# Nanobody variants against a Vibrio ArsR/SmtB family transcription factor

The target was a metalloregulator ArsR/SmtB family transcription factor from Vibrio.

Target sequence: MQDIFEALSDPHRRKILDMLKHGELCSSDIASQLDITPASVTHHLNKLRSANLIIKTRKGRNIYYTVHTSLMEDVLTYMYSLIDTKGLK

Starting nanobody, numbered sequentially along the chain: EVQLAESGGGLVEPGGSLRLSCAASGRSISGDLLGWGRQAPGKQRELVATIDAFDTTEYVDSVKGRFTISRDNAKNTVYLQMNSLKPEDTAVYYCNAKRFLLETGLQESWGQGTQVTVSS

Co-folded model of the target and the binder:
């Protein structure tokens, strides 16, 4: 959980997640929308993957990335638990 | 769709101990807000203990110091250790799991329950 917040702290990684909310993208699609090097895009994707925020999927010769839905649900559930006033009184 | 199955209930004398188990199936509960509720005869079901994904626990005052909730993510199981049991602890005990799903919002699931009876 802690490395999730570190992965989210970088504005390029947040932009990547924003692009992925509309569906899967390959690394070249992601790079075309960022003004950084392809090596830097790869570094950010690896950081997001190691934090389990995105999933890498091979489709034929191409590699695509999607948002990791179950981990996002874990984060939302934790945030809910911090503000839940209807559980224990 | 998580399915919860409680076990470990029974008859015990005042001052005794029981350990309840709740085995989850259908998906991992490692990220859920988990809990134990109970329903005494003629009363509403009430949560008595909760545990979050970071193992932060909360208890109602009536069980604090006597009950301990814990989880084992490798076994997909949540536990309730009940010590110093009193007749007023007599109830059906239910396992509870809450999770936010992106598609449907907050999902809450309860098991079918296990009876705990404390009497001399």
């Amino acid at each position: 959980m802690q490395d999730i917040f570190e992965a989210l702290s970088d504005p390029h990684r947040r932009k990547i997640l924003d692009m992925l909310k509309h569906g899967e993208l390959c690394s070249s699609d992601i790079a075309s929308q960022l003004d950084i090097t392809p090596a830097s895009v790869t570094h950010h994707l690896n950081k997001l993957r190691s934090a389990n925020l995105i999933i890498k999927t091979r489709k034929g010769r191409n590699i695509y990335y999607t948002v990791h839905t179950s981990l996002m649900e874990d984060v939302l559930t934790y945030m809910y638990s911090l503000i839940d006033t209807k559980g224990l009184k | 769709e998580v399915q919860l199955a409680e076990s470990g209930g029974g008859l015990v004398e005042p001052g005794g101990s029981l350990r309840l188990s709740c085995a989850a199936s259908g998906r991992s509960i490692s990220g859920d807000l988990l809990g134990w509720g109970r329903q005494a005869p003629g009363k509403q079901r009430e949560l008595v203990a909760t545990i979050d994904a970071f193992d932060t626990t909360e208890y109602v005052d009536s069980v604090k110091g006597r009950f301990t909730i814990s989880r084992d993510n490798a076994k997909n199981t949540v536990y309730l250790q009940m010590n110093s049991l009193k007749p007023e602890d007599t109830a059906v005990y239910y396992c509870n799991a809450k999770r936010f799903l992106l598609e449907t919002g907050l999902q809450e699931s309860w098991g079918q329950g296990t009876q705990v009876t404390v009497s001399s």

All structures and binding effects described here were computed, and none of the binders was made or tested.

## 1. Positions 50, 99 and 106

The first variant changed the nanobody's threonine 50 to arginine, arginine 99 to serine and leucine 106 to serine. Thr50 in CDR2 had packed against target Leu88, and Leu106 in CDR3 against target Tyr80. Arg99, also in CDR3, had formed salt bridges with target Glu73 and Asp74 and a hydrogen bond to the Ser70 backbone.

The modelled interface deteriorated relative to the starting design. No reliable pose emerged, possibly because small serines could replace neither the charge pairing nor the hydrophobic packing.

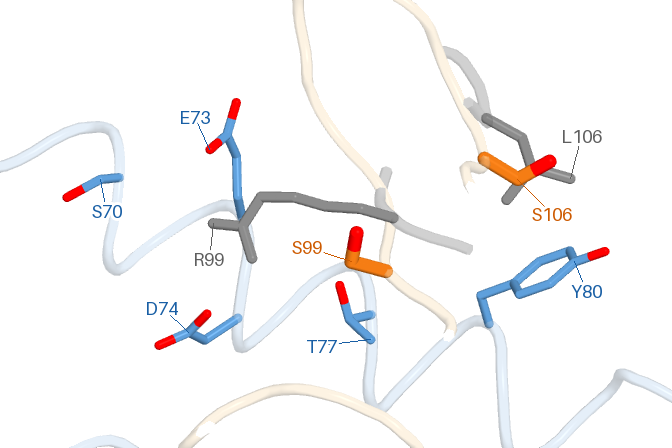
Arginine 99 to serine and leucine 106 to serine near target Glu73, Asp74 and Tyr80, with old side chains gray, new ones orange and target residues blue. Dashes in these pictures mark polar contacts in a single prediction; the discussion ignores those that don't recur across predictions.

## 2. Positions 31, 99 and 101

This variant combined glycine 31 to valine, arginine 99 to histidine and leucine 101 to glutamate. Gly31 in CDR1 had grazed target Asp74 and Thr77, Arg99 had paired with Glu73 and Asp74, and Leu101 had rested on Glu73.

The changes were predicted to weaken binding, and the nanobody's placement became uncertain. Histidine is mostly uncharged and glutamate is negative, so both probably suited this acidic patch poorly.

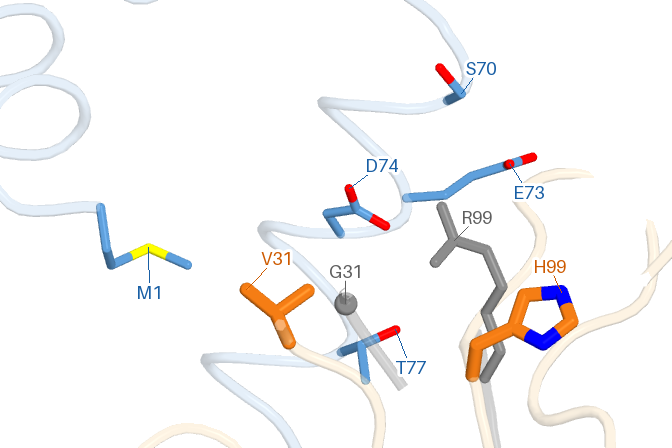
Arginine 99 to histidine and glycine 31 to valine, with target Ser70, Glu73, Asp74 and Thr77.

## 3. Positions 50, 52 and 54

CDR2 received threonine 50 to leucine, aspartate 52 to alanine and phenylalanine 54 to arginine. Thr50 had contacted target Leu88, Asp52 had brushed Tyr78 and Ser81, and Phe54 had packed against Met1 and Tyr78.

The predicted effect was strongly negative, with no dependable pose. A charged arginine may have been unsuitable beside the largely nonpolar Met1 and Tyr78, although its effect was not isolated.

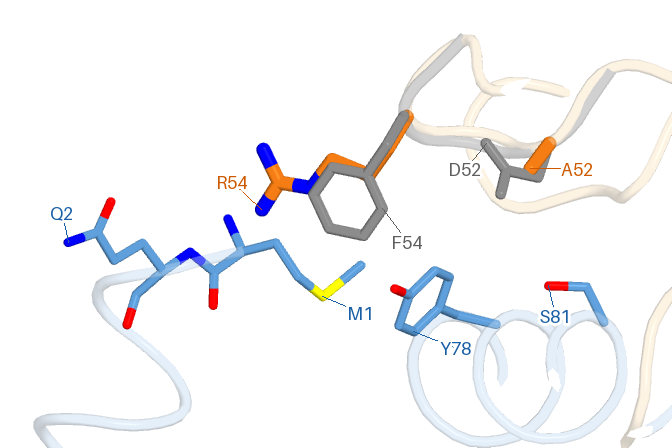
Phenylalanine 54 to arginine and aspartate 52 to alanine, overlaid on the earlier pose near target Met1, Tyr78 and Ser81.

## 4. Positions 52 and 54

Aspartate 52 to leucine was paired with phenylalanine 54 to methionine. Asp52 had lain at the edge of target Tyr78 and Ser81, and Phe54 against Met1 and Tyr78.

The variant was less likely to bind, by the model, and could not be placed confidently. Position 54 stayed hydrophobic, so the loss of polarity at 52 may have mattered, but the cause remained unclear.

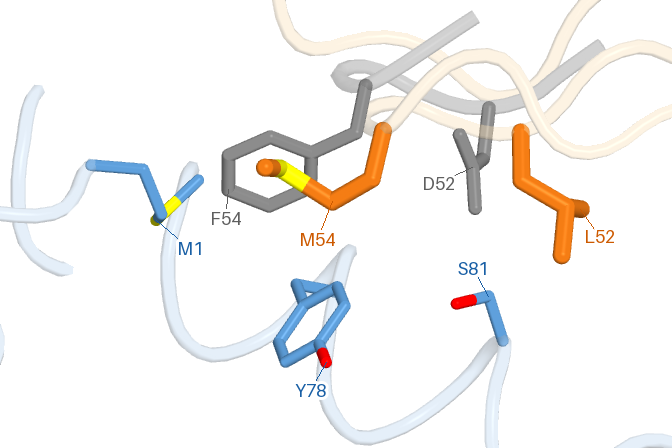
Phenylalanine 54 to methionine and aspartate 52 to leucine, beside target Met1, Tyr78 and Ser81.

## 5. Positions 58, 100 and 101

The changes were glutamate 58 to tyrosine, phenylalanine 100 to aspartate and leucine 101 to threonine. Glu58 in CDR2 had just reached target Leu88. In CDR3, Phe100 had packed against target Leu76 and hydrogen-bonded through its backbone to Thr77, while Leu101 had contacted Glu73.

The modelled interface deteriorated sharply, and no trustworthy pose remained. Burying aspartate against Leu76, close to the acidic Glu73, was a plausible cause.

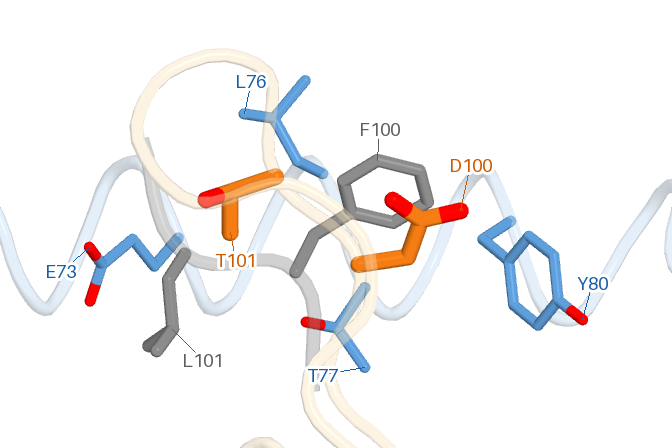
Phenylalanine 100 to aspartate and leucine 101 to threonine, superimposed on the earlier pose with target Glu73, Leu76 and Thr77.

## 6. Positions 33, 58 and 102

This variant carried leucine 33 to aspartate, glutamate 58 to isoleucine and leucine 102 to valine. Leu33 in CDR1 had packed against target Tyr80 and Ser81, and Glu58 had skimmed Leu88. Leu102 in CDR3 had contacted target Thr69, Glu73 and Leu76, with a backbone hydrogen bond to Glu73.

The combination was predicted to be deleterious, and its binding mode was unresolved. A charge against Tyr80 or the shorter reach of valine could have been responsible.

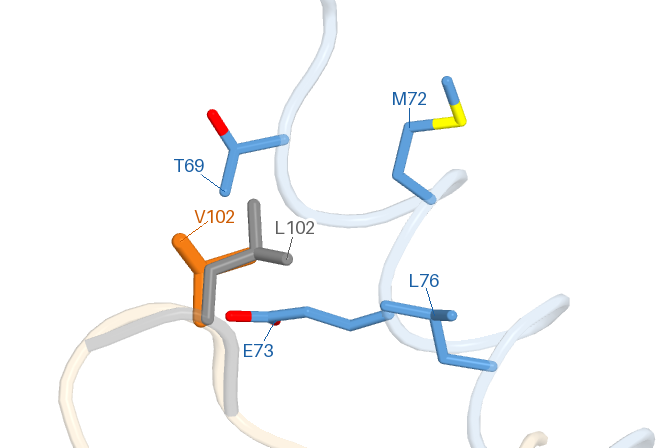
Leucine 102 to valine, with target Thr69, Glu73 and Leu76.

## 7. Positions 52 and 100

Aspartate 52 to serine accompanied phenylalanine 100 to arginine. Asp52 had lightly touched target Tyr78 and Ser81, and Phe100 had covered Leu76.

Binding was predicted to weaken greatly, and the model settled on no clear pose. Together with variant 5, this suggested that the surface around Leu76 accepted neither charge, although both variants carried other changes.

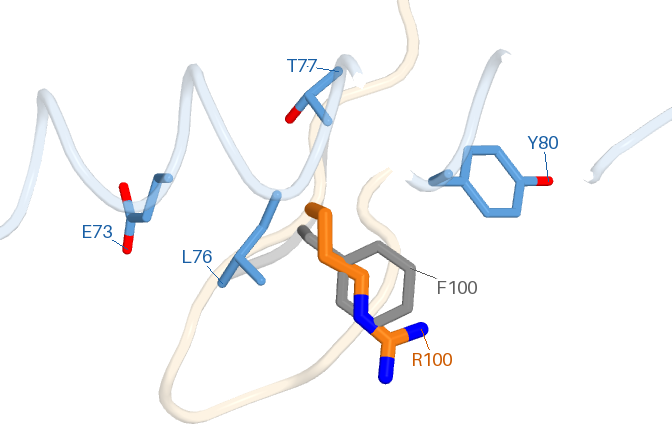
Phenylalanine 100 to arginine, near target Leu76, Thr77 and Tyr80.

## 8. Positions 32 and 102

The next changes were aspartate 32 to glutamate and leucine 102 to lysine. Asp32 in CDR1 had grazed target Thr77, and Leu102 had packed against Thr69, Glu73 and Leu76.

The pair was predicted to be neutral, so the starting design remained the best design so far. Glu32 stayed peripheral. Lys102 gave up the packing on Glu73 and Leu76 but kept the Thr69 contact and the backbone hydrogen bond to Glu73, which may explain the tolerance.

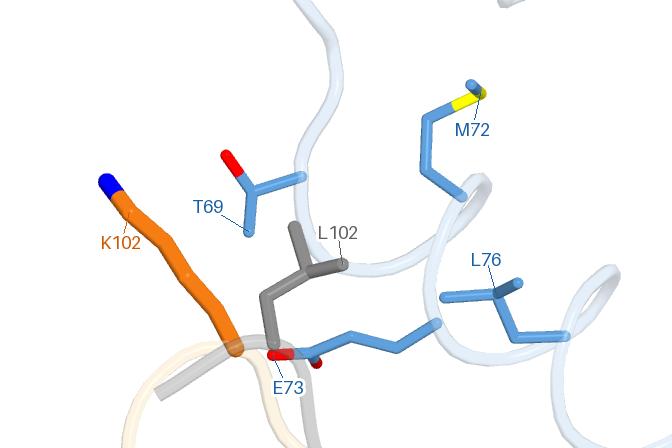
Leucine 102 to lysine, beside target Thr69, Glu73 and Leu76.

## 9. Positions 58, 59 and 100

This variant combined glutamate 58 to glutamine, tyrosine 59 to leucine and phenylalanine 100 to isoleucine. Glu58 and Tyr59 in CDR2 had made marginal contact with target Leu88, and Phe100 had packed against Leu76.

The modelled interface improved, and the variant became the best design so far. Gln58 packed against Leu88, while Leu59 remained marginal. Ile100 kept the backbone hydrogen bond and packed against Leu76, Thr77 and Tyr80, although nanobody Leu33 lost its contact with Tyr80. The branched isoleucine may have fitted the helix face better, and uncharged glutamine may have suited Leu88.

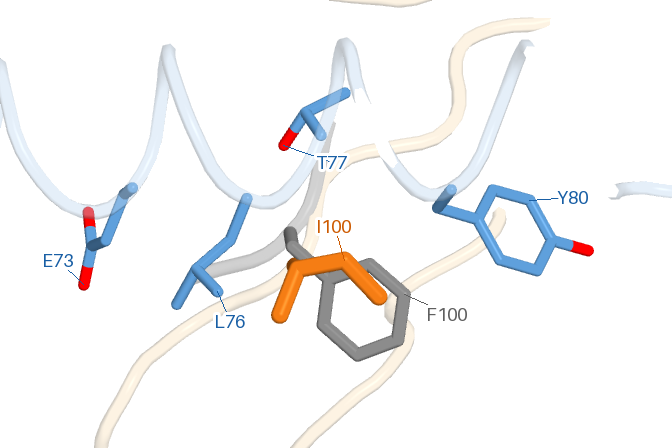
Phenylalanine 100 to isoleucine, with target Leu76, Thr77 and Tyr80.

## 10. Positions 101 and 102

On this new background, leucine 101 to tyrosine was paired with leucine 102 to arginine. Leu101 had by then only brushed target Glu73, and Leu102 had packed against Thr69 and Glu73.

Both changes were carried forward, as they were predicted to strengthen binding. Tyr101 touched Glu73 only lightly, Arg102 kept the Thr69 contact and the backbone bond to Glu73, and nanobody Leu33 regained Tyr80. No new salt bridge appeared, so the contacts did not readily explain the gain.

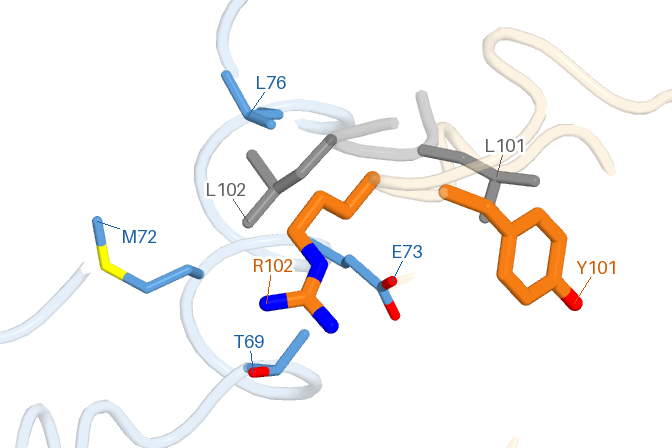
Leucine 102 to arginine and leucine 101 to tyrosine, near target Thr69, Glu73 and Leu76.

## 11. Positions 31 and 102

The changes were glycine 31 to aspartate and arginine 102 to lysine. Gly31 had skimmed target Asp74 and Thr77, while Arg102 had contacted Thr69 and made the backbone bond to Glu73.

The variant was far less likely to bind, by the model, than variant 10. Lys102 preserved the arginine's contacts, but Asp31 pressed against the like-charged Asp74, and nanobody Asp52 lost its packing on target Tyr78. Repulsion at position 31 was the likelier cause.

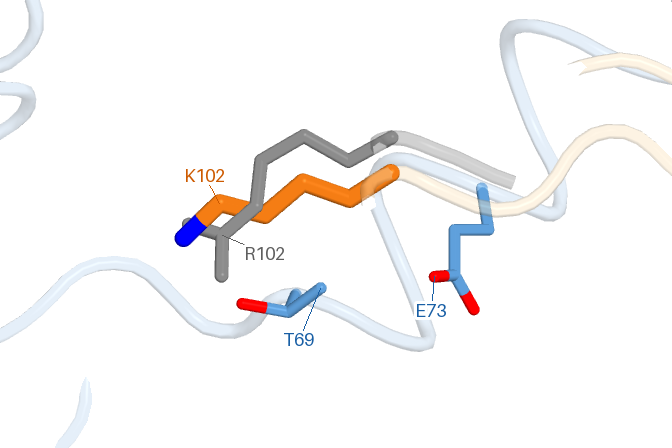
Arginine 102 to lysine, with target Thr69 and Glu73.

## 12. Positions 98 and 99

CDR3 received lysine 98 to leucine and arginine 99 to asparagine. Lys98 had formed a salt bridge with Asp84 in a target loop, and Arg99 had bridged to the helical Glu73 and Asp74.

The predicted effect was strongly negative, and no pose could be assigned with confidence. Neutral side chains could not form these salt bridges, which probably anchored the nanobody at separate points.

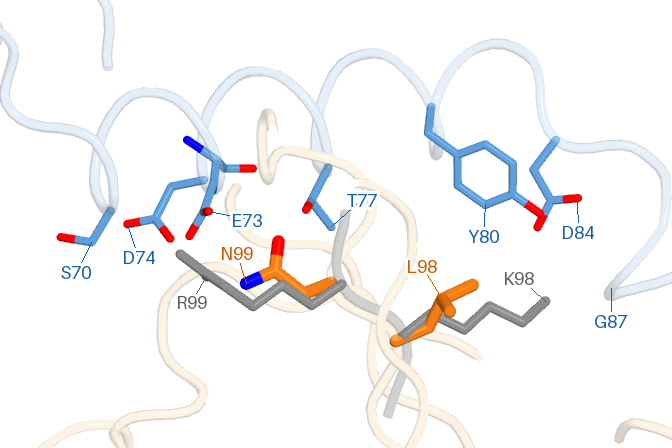
Lysine 98 to leucine and arginine 99 to asparagine, laid onto the earlier pose with target Glu73, Asp74 and Asp84.

## 13. Positions 50 and 100

Threonine 50 to isoleucine was combined with isoleucine 100 to alanine. Thr50 had contacted target Leu88, and Ile100 had packed against Leu76, Thr77 and Tyr80.

The modelled interface deteriorated. Both new residues kept the same partners, but nanobody Leu33 lost Tyr80. Alanine presumably buried less hydrophobic surface than isoleucine, though Ile50 may also have contributed.

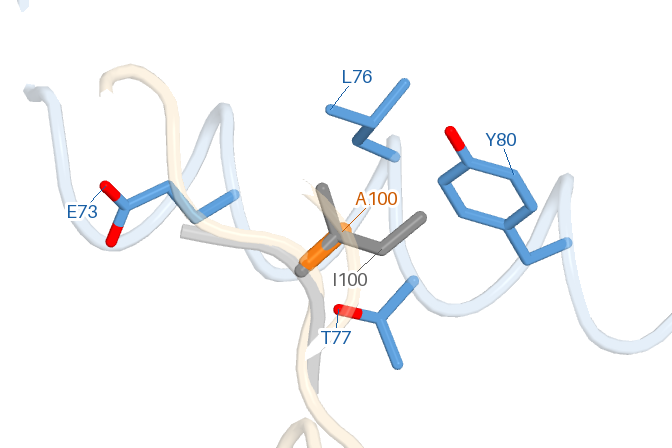
Isoleucine 100 to alanine, beside target Leu76, Thr77 and Tyr80.

## 14. Positions 54 and 99

This variant carried phenylalanine 54 to aspartate and arginine 99 to glycine. Phe54 had rested on target Met1 and Tyr78, and Arg99 had engaged Ser70, Glu73 and Asp74.

The pair was predicted to be highly deleterious and yielded no reliable pose. Losing the salt bridges and placing a charge on a nonpolar patch probably both contributed.

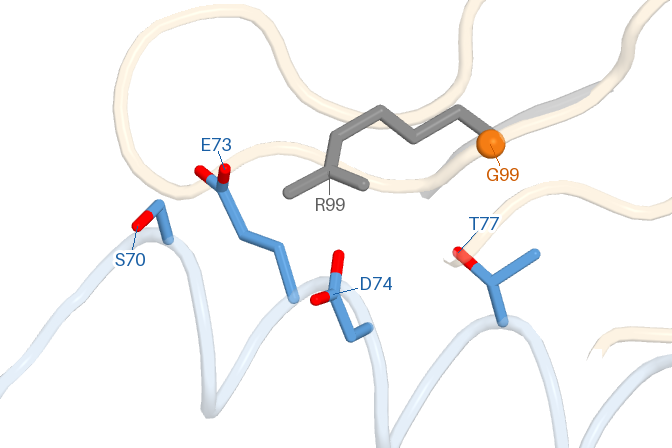
Arginine 99 to glycine, overlaid on the earlier pose near target Ser70, Glu73 and Asp74.

## 15. Positions 32, 54 and 103

The changes were aspartate 32 to arginine, phenylalanine 54 to valine and glutamate 103 to aspartate. Asp32 had grazed target Thr77, Phe54 had packed against Met1 and Tyr78, and Glu103 in CDR3 had made no persistent contact.

The predicted effect was positive, and this variant replaced variant 10 as the best design so far. Contacts were essentially unchanged, with Val54 retaining both partners. Reversing the charge at 32 may have complemented the acidic helix from a distance.

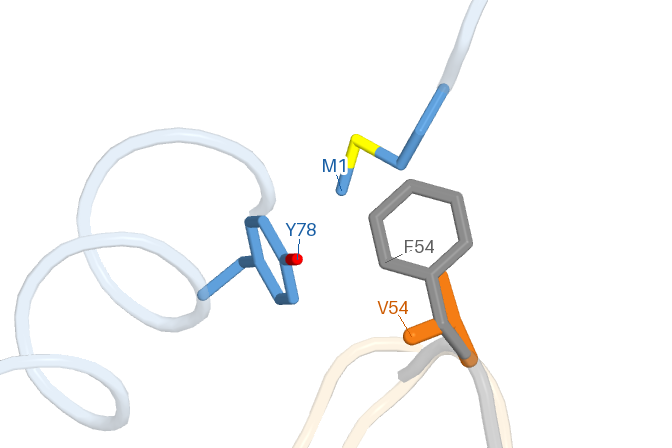
Phenylalanine 54 to valine, with target Met1 and Tyr78.

## 16. Positions 31 and 33

CDR1 received glycine 31 to methionine and leucine 33 to glycine. Gly31 had lightly touched target Asp74 and Thr77, and Leu33 had packed against Tyr80 and Ser81.

The variant was more likely to bind, by the model, and became the best design so far. Met31 packed against target Met1, Asp74, Val75 and Tyr78 and formed a backbone-to-backbone hydrogen bond with Tyr78, while Gly33 only brushed Ser81.

In CDR2, Asp52 shifted from Tyr78 to Ser81 and Val54 lost Met1, while Ala53 gained packing on Tyr78 and a backbone hydrogen bond to Ser81. Methionine apparently filled an underused hydrophobic site, and removing Leu33 may have let the loops settle differently.

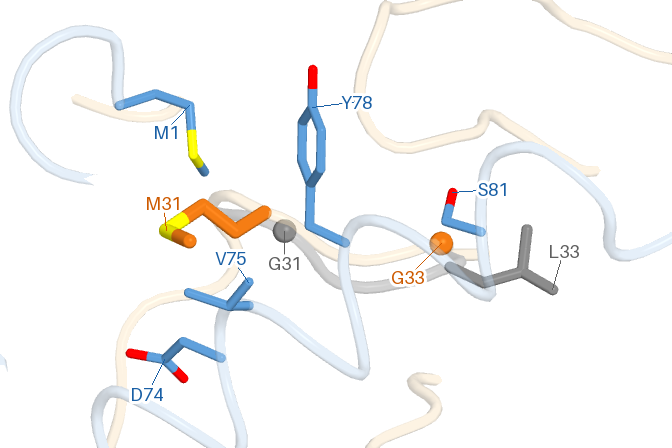
Glycine 31 to methionine and leucine 33 to glycine, with the old binder laid onto the new pose near target Met1, Val75, Tyr78 and Ser81.

## 17. Positions 27, 32 and 99

This variant combined arginine 27 to lysine, arginine 32 to aspartate and arginine 99 to methionine. In CDR1, Arg27 had skimmed target Ser70 and Asp74, and Arg32 had skimmed Thr77 and Ser81. Arg99 had bonded to Ser70, Glu73 and Asp74.

Binding was predicted to weaken markedly. Met99 packed only against Thr77, Asp32 contacted Thr77 near the like-charged Asp74, and nanobody Asp52 lost target Ser81. Lys27 took over the salt bridges to Glu73 and Asp74, but apparently could not offset the repulsion and the loss of Arg99.

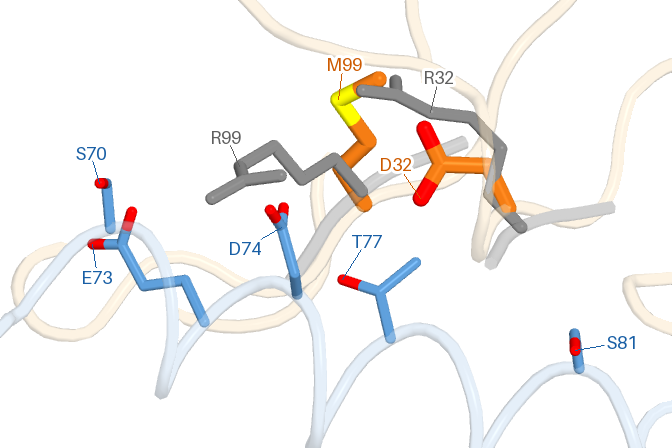
Arginine 99 to methionine and arginine 32 to aspartate, with target Glu73, Asp74 and Thr77.

## Final design and target preferences

Variant 16 was the best overall, accumulating the changes from variants 9, 10, 15 and 16. Its interface was modelled with confidence, and it was predicted to be far more likely to bind than the starting design.

Final sequence: EVQLAESGGGLVEPGGSLRLSCAASGRSISMRGLGWGRQAPGKQRELVATIDAVDTTQLVDSVKGRFTISRDNAKNTVYLQMNSLKPEDTAVYYCNAKRIYRDTGLQESWGQGTQVTVSS

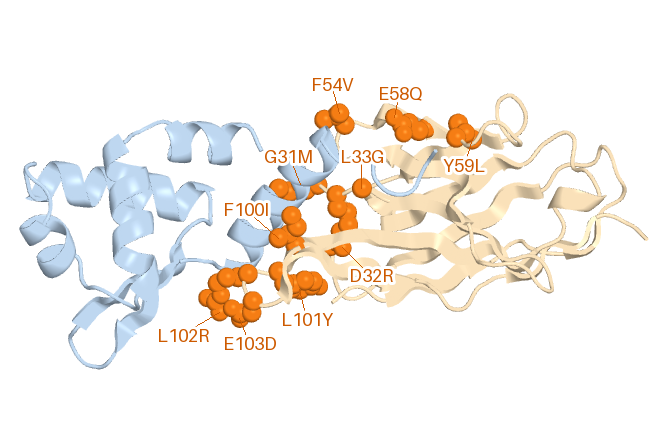
The final complex, with the target pale blue, the nanobody pale orange and side chains that differ from the start as orange spheres.

The predictions favored positive charge facing the target's acidic residues, with nanobody Arg99 against Glu73 and Asp74, and Lys98 against Asp84. Every variant that replaced Arg99 fared worse, though always alongside other changes. Position 102 accepted long basic side chains while its backbone bonded to Glu73.

Hydrophobic packing supplied much of the rest. The model favored isoleucine at nanobody position 100 against target Leu76 and Tyr80, and methionine at 31, paired with glycine at 33, against Met1, Val75 and Tyr78. Nanobody Ala53 and Val54 covered target Tyr78, Leu106 contacted Tyr80, and Thr50 contacted Leu88.

The predictions argued against acidic residues at nanobody positions 31 and 32 near target Asp74, charged residues at 54 or 100, a very small side chain at 100, and removal of the positive charges at 98 and 99.